Target, large ribosomal subunit protein uL11 from Archaea: MEEISALVDAGNVSPGPPLGPKLGPLGVNIQQVVEDINEETKDFEGMQVPITLKVDPDTNEYEIEVGKPPTTALVKKEAGVEKASGKPGTEYKANLSRDKLEKIADMKKEDLLGKDSIQRMKEVAGTCRSMGIKIEGKEPQEFIDSL

Starting design, a minibinder of 94 residues: SAEAVFLKIYMKLLDLVPVALFVDDKDLKERAIEELDKLEKKLSKIMKEAAEKAKEIIGKEKEVAKSKDRKKARKVYDKAADKIEDIYYKYFAQ

Structure prediction before any mutation:
Amino acid sequence: MEEISALVDAGNVSPGPPLGPKLGPLGVNIQQVVEDINEETKDFEGMQVPITLKVDPDTNEYEIEVGKPPTTALVKKEAGVEKASGKPGTEYKANLSRDKLEKIADMKKEDLLGKDSIQRMKEVAGTCRSMGIKIEGKEPQEFIDSL
Amino acid sequence: SAEAVFLKIYMKLLDLVPVALFVDDKDLKERAIEELDKLEKKLSKIMKEAAEKAKEIIGKEKEVAKSKDRKKARKVYDKAADKIEDIYYKYFAQ
Repeated sequence: MEEISALVDAGNVSPGPPLGPKLGPLGVNIQQVVEDINEETKDFEGMQVPITLKVDPDTNEYEIEVGKPPTTALVKKEAGVEKASGKPGTEYKANLSRDKLEKIADMKKEDLLGKDSIQRMKEVAGTCRSMGIKIEGKEPQEFIDSL
Repeated sequence: SAEAVFLKIYMKLLDLVPVALFVDDKDLKERAIEELDKLEKKLSKIMKEAAEKAKEIIGKEKEVAKSKDRKKARKVYDKAADKIEDIYYKYFAQ
């Protein structure tokens, strides 16, 4: 099996760079692969999502595995922002509700370090601070201290 | 593949660095730093292996050139250039 991994714009992948040049040497139908990736990732439309393409070198058949989005992408989506702050800790441009924070922490729980839901919420809150996003109207550290 | 490993490292860094920098929970911060140390060691090993591979390829090109088989030397060089270019585009070109 040949494998290609990439972070793609879910539902909006094109046959051009970066995937197209990687797919050409594998002998697969690039247009069909891109269409299949877009279908498999449509539930994550608007976010970057990791994918793995597995190609059988003998038959050129392929499988697409879709991973979970990075925590930053999930926070952007749930907070309704397109661009993270360039000055975290001093500039806050958006707010995330606790319910949405918990949703993200639960979705990512297999990838996070926290042993319980509180620790995992603290992890996601760290990402919110790095992005300049408040939680329940509080700075992320203030929110973490109340847990 | 090396590409898959680099993507996994990148994804972990995105989650771990904010915890290490911004979370005042001693247990979580220490665990994030420990995971970052493991990733640094893994990345360093991968970079060392890539450098050794490049040295091996360069050595084979020099050896073939001395043997007067210039077509063979060109093929080895072209393969190395293609592989290095692929790594460059995946991880370093925008």

The site took in target strand residues A6, L7 and P50, the loop around P70, and a helical face running from Q119 to S130, with L113 nearby. The binder's first helix lay across it. Binder L7, M11 and L14 covered the strands and P70, D15 formed a hydrogen bond to target T71 and a salt bridge to K108, and P18, V19 and F22 rested on the helical face. The following loop and second helix reached target K122, Q119 and L113. Every structure and every effect on binding described here was computed, not measured.

The first variant, D15N+P18D+D25E, ranked lower than the start. It yielded no reliable pose, so only the old contacts offered clues. Asparagine lacked the charge that binder D15 had paired with target K108, aspartate replaced a ring nestled against target G126, T127 and S130, and glutamate lengthened the side chain that met target K122. Any of these could have been responsible.

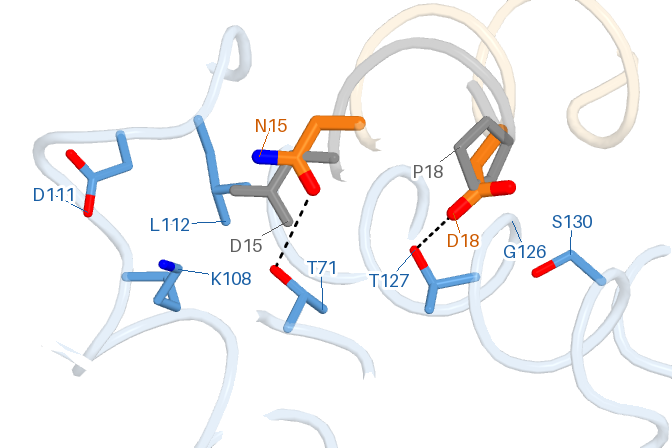
P18D and D15N near target T71, K108, T127 and S130, with old side chains gray, new ones orange and target residues blue. Throughout, dashed lines are the polar contacts of just the one model drawn; only those that persist from model to model count as bonds in the text.

M11Y+L14Y was predicted to be harmful, and the binder could not be placed with confidence. Both original residues, on the first helix, had pressed against target P70, and M11 also against P50. Tyrosines are broad and carry a polar hydroxyl, so the pair may have fitted this nonpolar surface poorly.

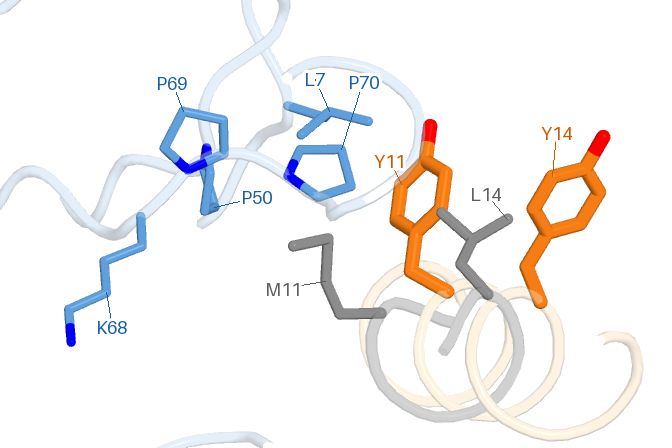
M11Y and L14Y overlaid on the earlier pose, beside target L7, P50 and P70.

D27H, in the second helix, appeared harmless, ranking about level with the start. Histidine gave up the aspartate's hydrogen bond to target Q119, while binder F22 gained contacts with target G126 and R129. The bond seemed dispensable, but the starting sequence remained the working design.

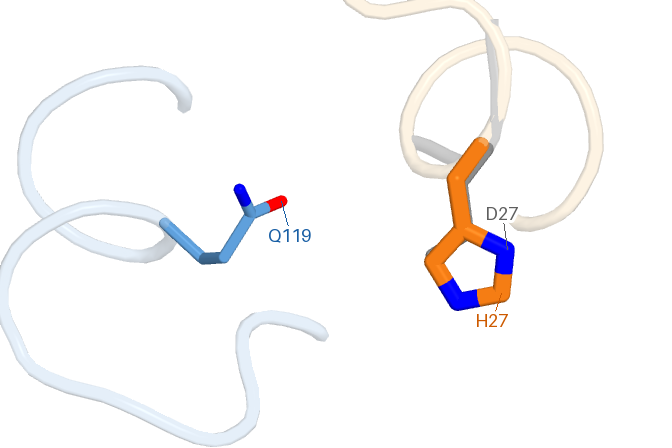
D27H next to target Q119.

L7→M+L28→Q+K90→A ranked lower and gave no dependable pose. Binder L7 had lain on target A6 and L7, and binder L28 against target L113, Q119 and E123, whereas K90 had no lasting contact. A more flexible chain at 7 or a polar amide at 28 might have loosened the packing, though the effects were not separated.

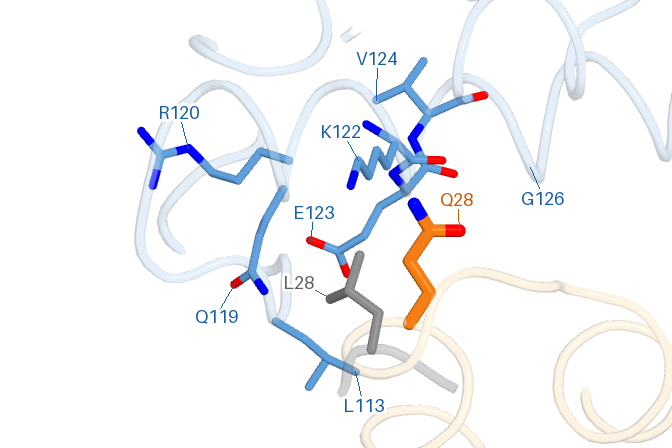
L28Q overlaid on the earlier pose, among target L113, Q119, K122 and E123.

With K8→E+I33→V+V76→I, the ranking rose, and this became the working design. None of these positions, in the first, second and fourth helices, held a steady target contact before or after. Elsewhere, binder F22 gained packing on target G126 and a backbone hydrogen bond to R129, but D27H had produced these too without benefit. The contacts left the gain unexplained.

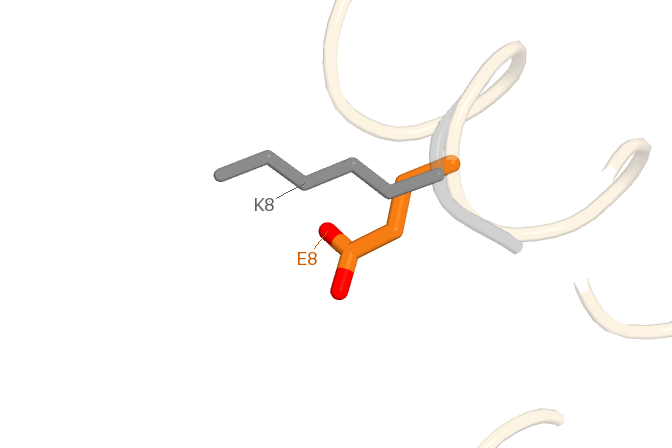
K8E, with no target residue close enough to draw.

M11→A+A93→Y was predicted to be very harmful, and no trustworthy pose emerged. Alanine was too short to cover target P50 and P70 as methionine had. Near the binder's end, tyrosine added bulk where A93 had only grazed target P18. The lost hydrophobic cover was a plausible cause, though the tyrosine may have contributed.

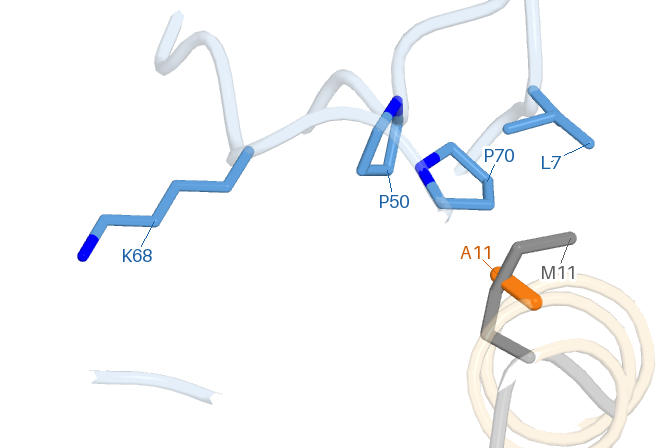
M11A facing target L7, P50 and P70.

A93→K on its own ranked lower. The lysine found no stable partner on the target, and the binder shifted, losing the hydrogen bonds from its D15 to the backbone of target T71 and from its F22 backbone to target R129. A long, charged side chain here apparently disturbed distant contacts while adding none of its own.

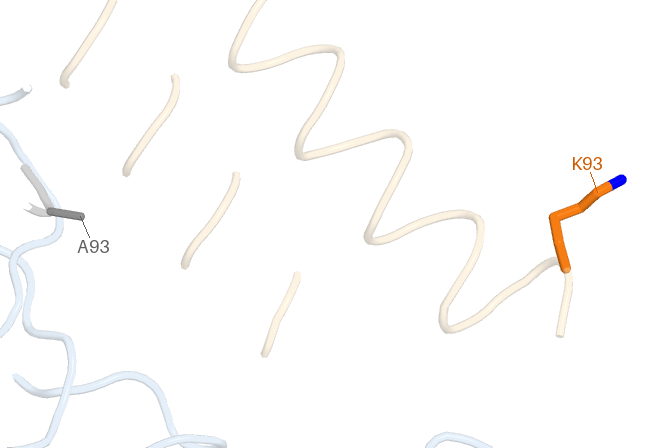
A93K, with the old binder overlaid on the new pose and no target residue within drawing range.

The prediction for M11→P+K79→E was a harmful one. Proline kept the contact with target P70 but no longer reached P50, and it tends to strain a helix because it cannot donate a backbone hydrogen bond. Position 79, in the fourth helix, stayed clear of the target in either form, making the proline the likelier culprit.

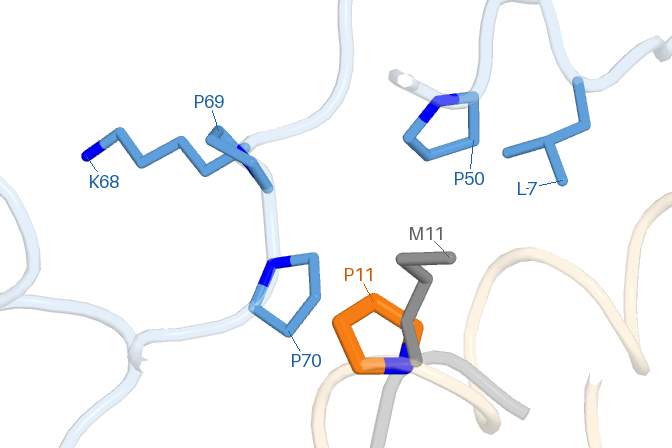
M11P beside target P50 and P70.

A4→N, early in the first helix, ranked below the working design. Where alanine had just brushed target S5, asparagine packed against it and hydrogen-bonded to its backbone. However, binder F22 lost its contact with target G126 and its bond to R129. A new hydrogen bond at one edge did not guarantee a better interface overall.

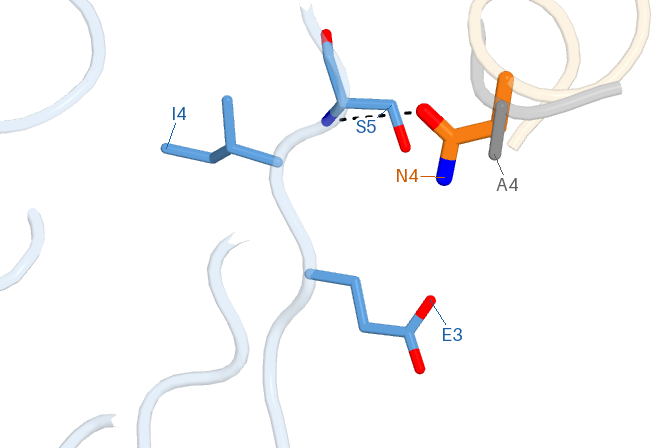
A4N alongside target E3, I4 and S5.

A54→L ranked far higher and was carried forward. This third-helix position made no steady contact with the target as either residue. Binder Y77 gained packing on target S130 and F22 lost it on G126, modest changes for so large an effect. Leucine may have filled out the binder's own structure and steadied the binding face, but that was only an inference.

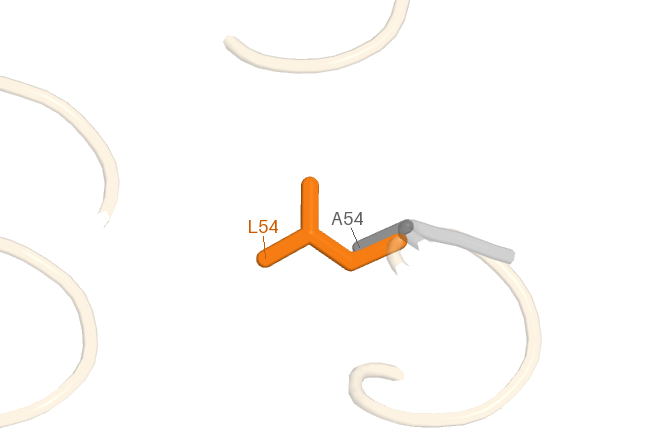
A54L, with no target residue near enough to show.

Y77→D+Y88→N fell far down the ranking. On the fourth helix, binder Y77 had packed on target P88 and S130 and hydrogen-bonded to the latter, while binder Y88 had packed on target L7 and bonded to its backbone. Neither short, polar replacement kept hold of the target, and the salt bridge from binder D24 to target R129 also vanished. The tyrosines' reach and aromatic surface probably mattered, though their separate shares were unknown.

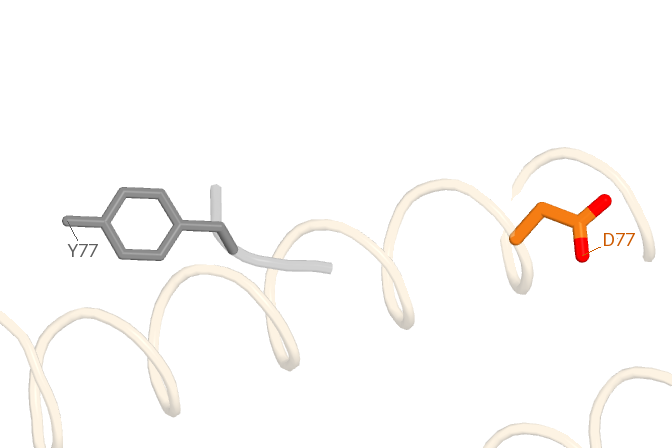
Y77D, with the old binder overlaid on the new pose and no target residue close enough to appear.

P18→E+A32→L+K79→E was predicted to be helpful and became the working design. Binder P18 had packed on target T127 and S130; glutamate instead lay against T72 and hydrogen-bonded to S130. A carboxylate suits a serine hydroxyl, and removing proline may also have eased the first helix. Position 32 only skimmed target L113 before and after, and 79 remained out of contact. Binder K12 also gained a bond to the backbone of target D111. No single swap could be credited.

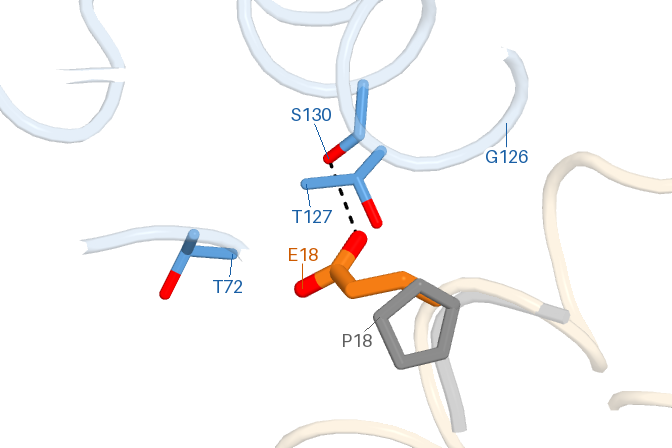
P18E among target T72, G126, T127 and S130.

E18→P+F92→L ranked lower. The restored proline returned to target T127 and S130, giving up the hydrogen bond and the contact with T72. At the end of the fourth helix, the backbone bond from binder F92 to target K22 disappeared, and leucine only lightly touched target L7. Either loss could have explained the drop.

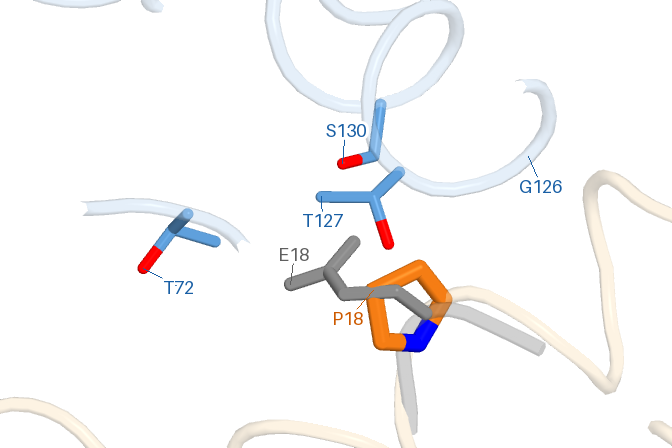
E18P near target T72, T127 and S130.

I46→V+F92→L ranked higher and was adopted. Position 46 sat in a loop without steady target contact, and L92 again traded the bond to target K22 for a faint touch on L7. Binder V19 and V23 now packed on target E123, and Y88 hydrogen-bonded to target Q48. Since F92→L appeared in both this variant and the previous one, the earlier drop probably came from restoring proline at 18, although I46→V also differed between them.

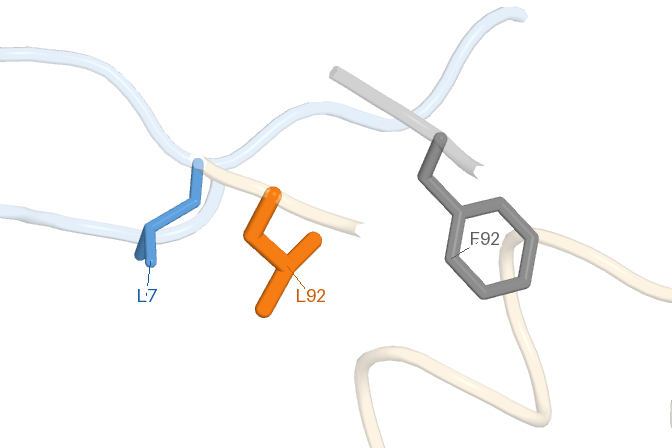
F92L beside target L7, with the old binder overlaid on the new pose.

V23→R was predicted to be strongly harmful. In the loop after the first helix, valine had rested on target E123. Arginine formed no salt bridge with that glutamate and lay against target K122 instead, a like-charged neighbor. Binder F22 lost its backbone bond to target R129, and D24 its salt bridge to the same residue, suggesting that the long, positive side chain unsettled the loop.

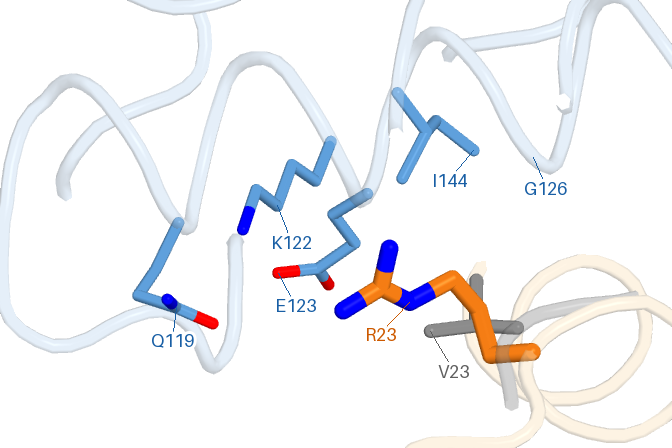
V23R amid target Q119, K122, E123 and G126.

L14→Y, this time alone, ranked far lower. Tyrosine still packed on target P70, but binder V23 came away from target E123 and the salt bridge from D24 to target R129 broke. The larger ring may have propped the first helix out of position. This also suggested that L14→Y could have accounted for the earlier double-tyrosine result by itself.

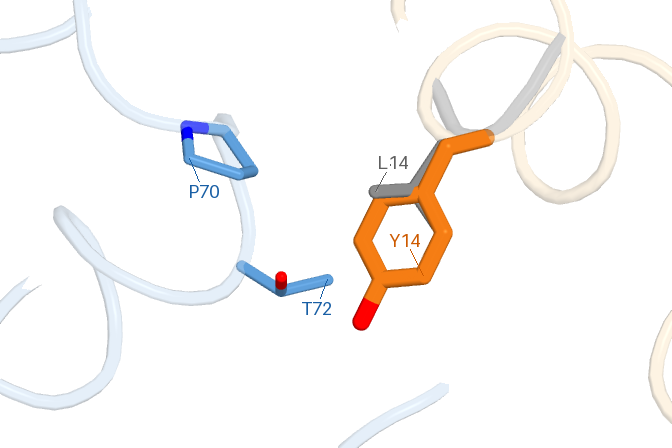
L14Y against target P70 and T72.

D15→Q+D25→A also came out far below the working design. Binder D15 had hydrogen-bonded to the side chain and backbone of target T71 and paired with K108; glutamine bonded instead to target E123 and the backbone of D111. Alanine at 25 could not keep the salt bridge to target K122. The binder moved, with M11 and L14 leaving target P70 and binder L7 leaving target P50. One or both aspartates seemed to hold the helix in register.

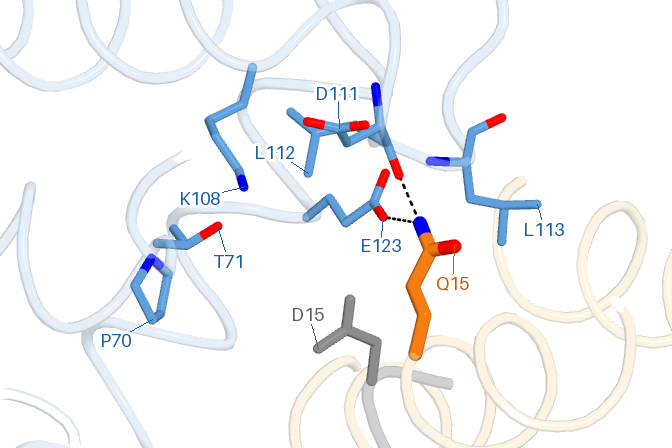
D15Q with target T71, K108, D111 and E123.

L92→I was predicted to be harmless, with essentially no change in rank, and was not kept. Isoleucine packed more fully on target L7, but binder L7 lost target P50 and binder Q94 lost target P18. The gain and losses may have cancelled out.

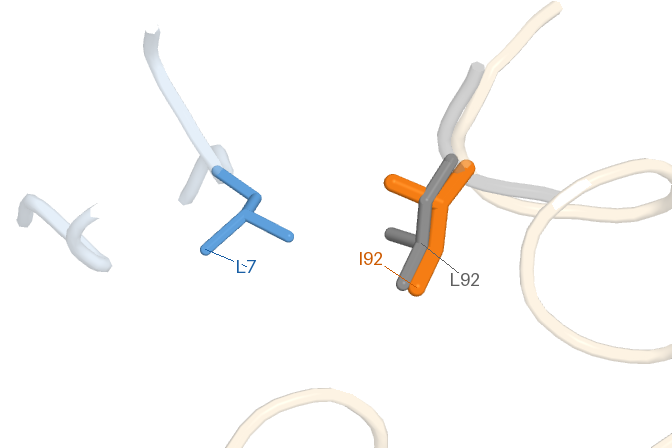
L92I next to target L7.

The best design overall was therefore the one reached with I46→V+F92→L. It ranked far above the start, had a confidently predicted interface, and carried K8→E+P18→E+A32→L+I33→V+I46→V+A54→L+V76→I+K79→E+F92→L.

Final sequence: SAEAVFLEIYMKLLDLVEVALFVDDKDLKERLVEELDKLEKKLSKVMKEAAEKLKEIIGKEKEVAKSKDRKKARKIYDEAADKIEDIYYKYLAQ

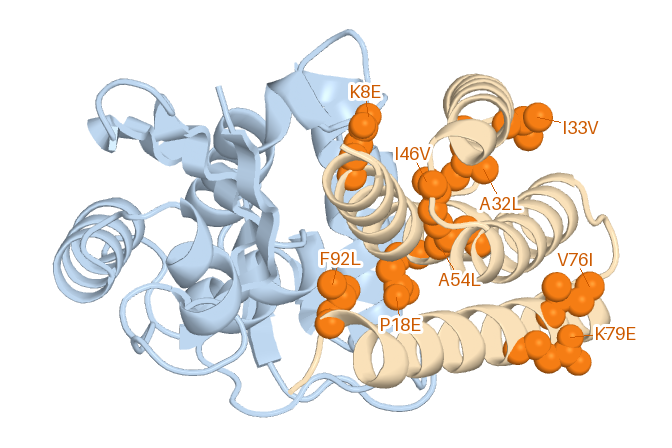
The final complex, with the target pale blue, the binder pale orange and side chains that differ from the start as orange spheres.

Against this target, the predictions favored a first helix with medium-sized hydrophobic side chains at binder positions 7, 11 and 14, covering target A6, L7, P50 and P70. They favored aspartate at 15 for target T71 and K108, and glutamate over proline at 18 for T72 and S130. The best design also placed an aromatic ring at 22 against target G126, R129 and S130, a small nonpolar residue at 23 on E123, and aspartates at 24 and 25 opposite R129 and K122. Leucines at 16 and 28 met target L113, and the tyrosines at 77 and 88 were best retained. Much of this evidence came from combined swaps, so it applied more firmly to groups than to single positions.

The clearest things to avoid, by prediction, were tyrosine at binder position 14, arginine at 23, lysine at 93 and asparagine at 4. Variants that replaced M11, or removed the charge at 15, always ranked lower, though each carried other swaps. Positions 27 and 92 tolerated the changes tried, and the large predicted gain from leucine at 54 showed that residues away from the interface also deserved attention.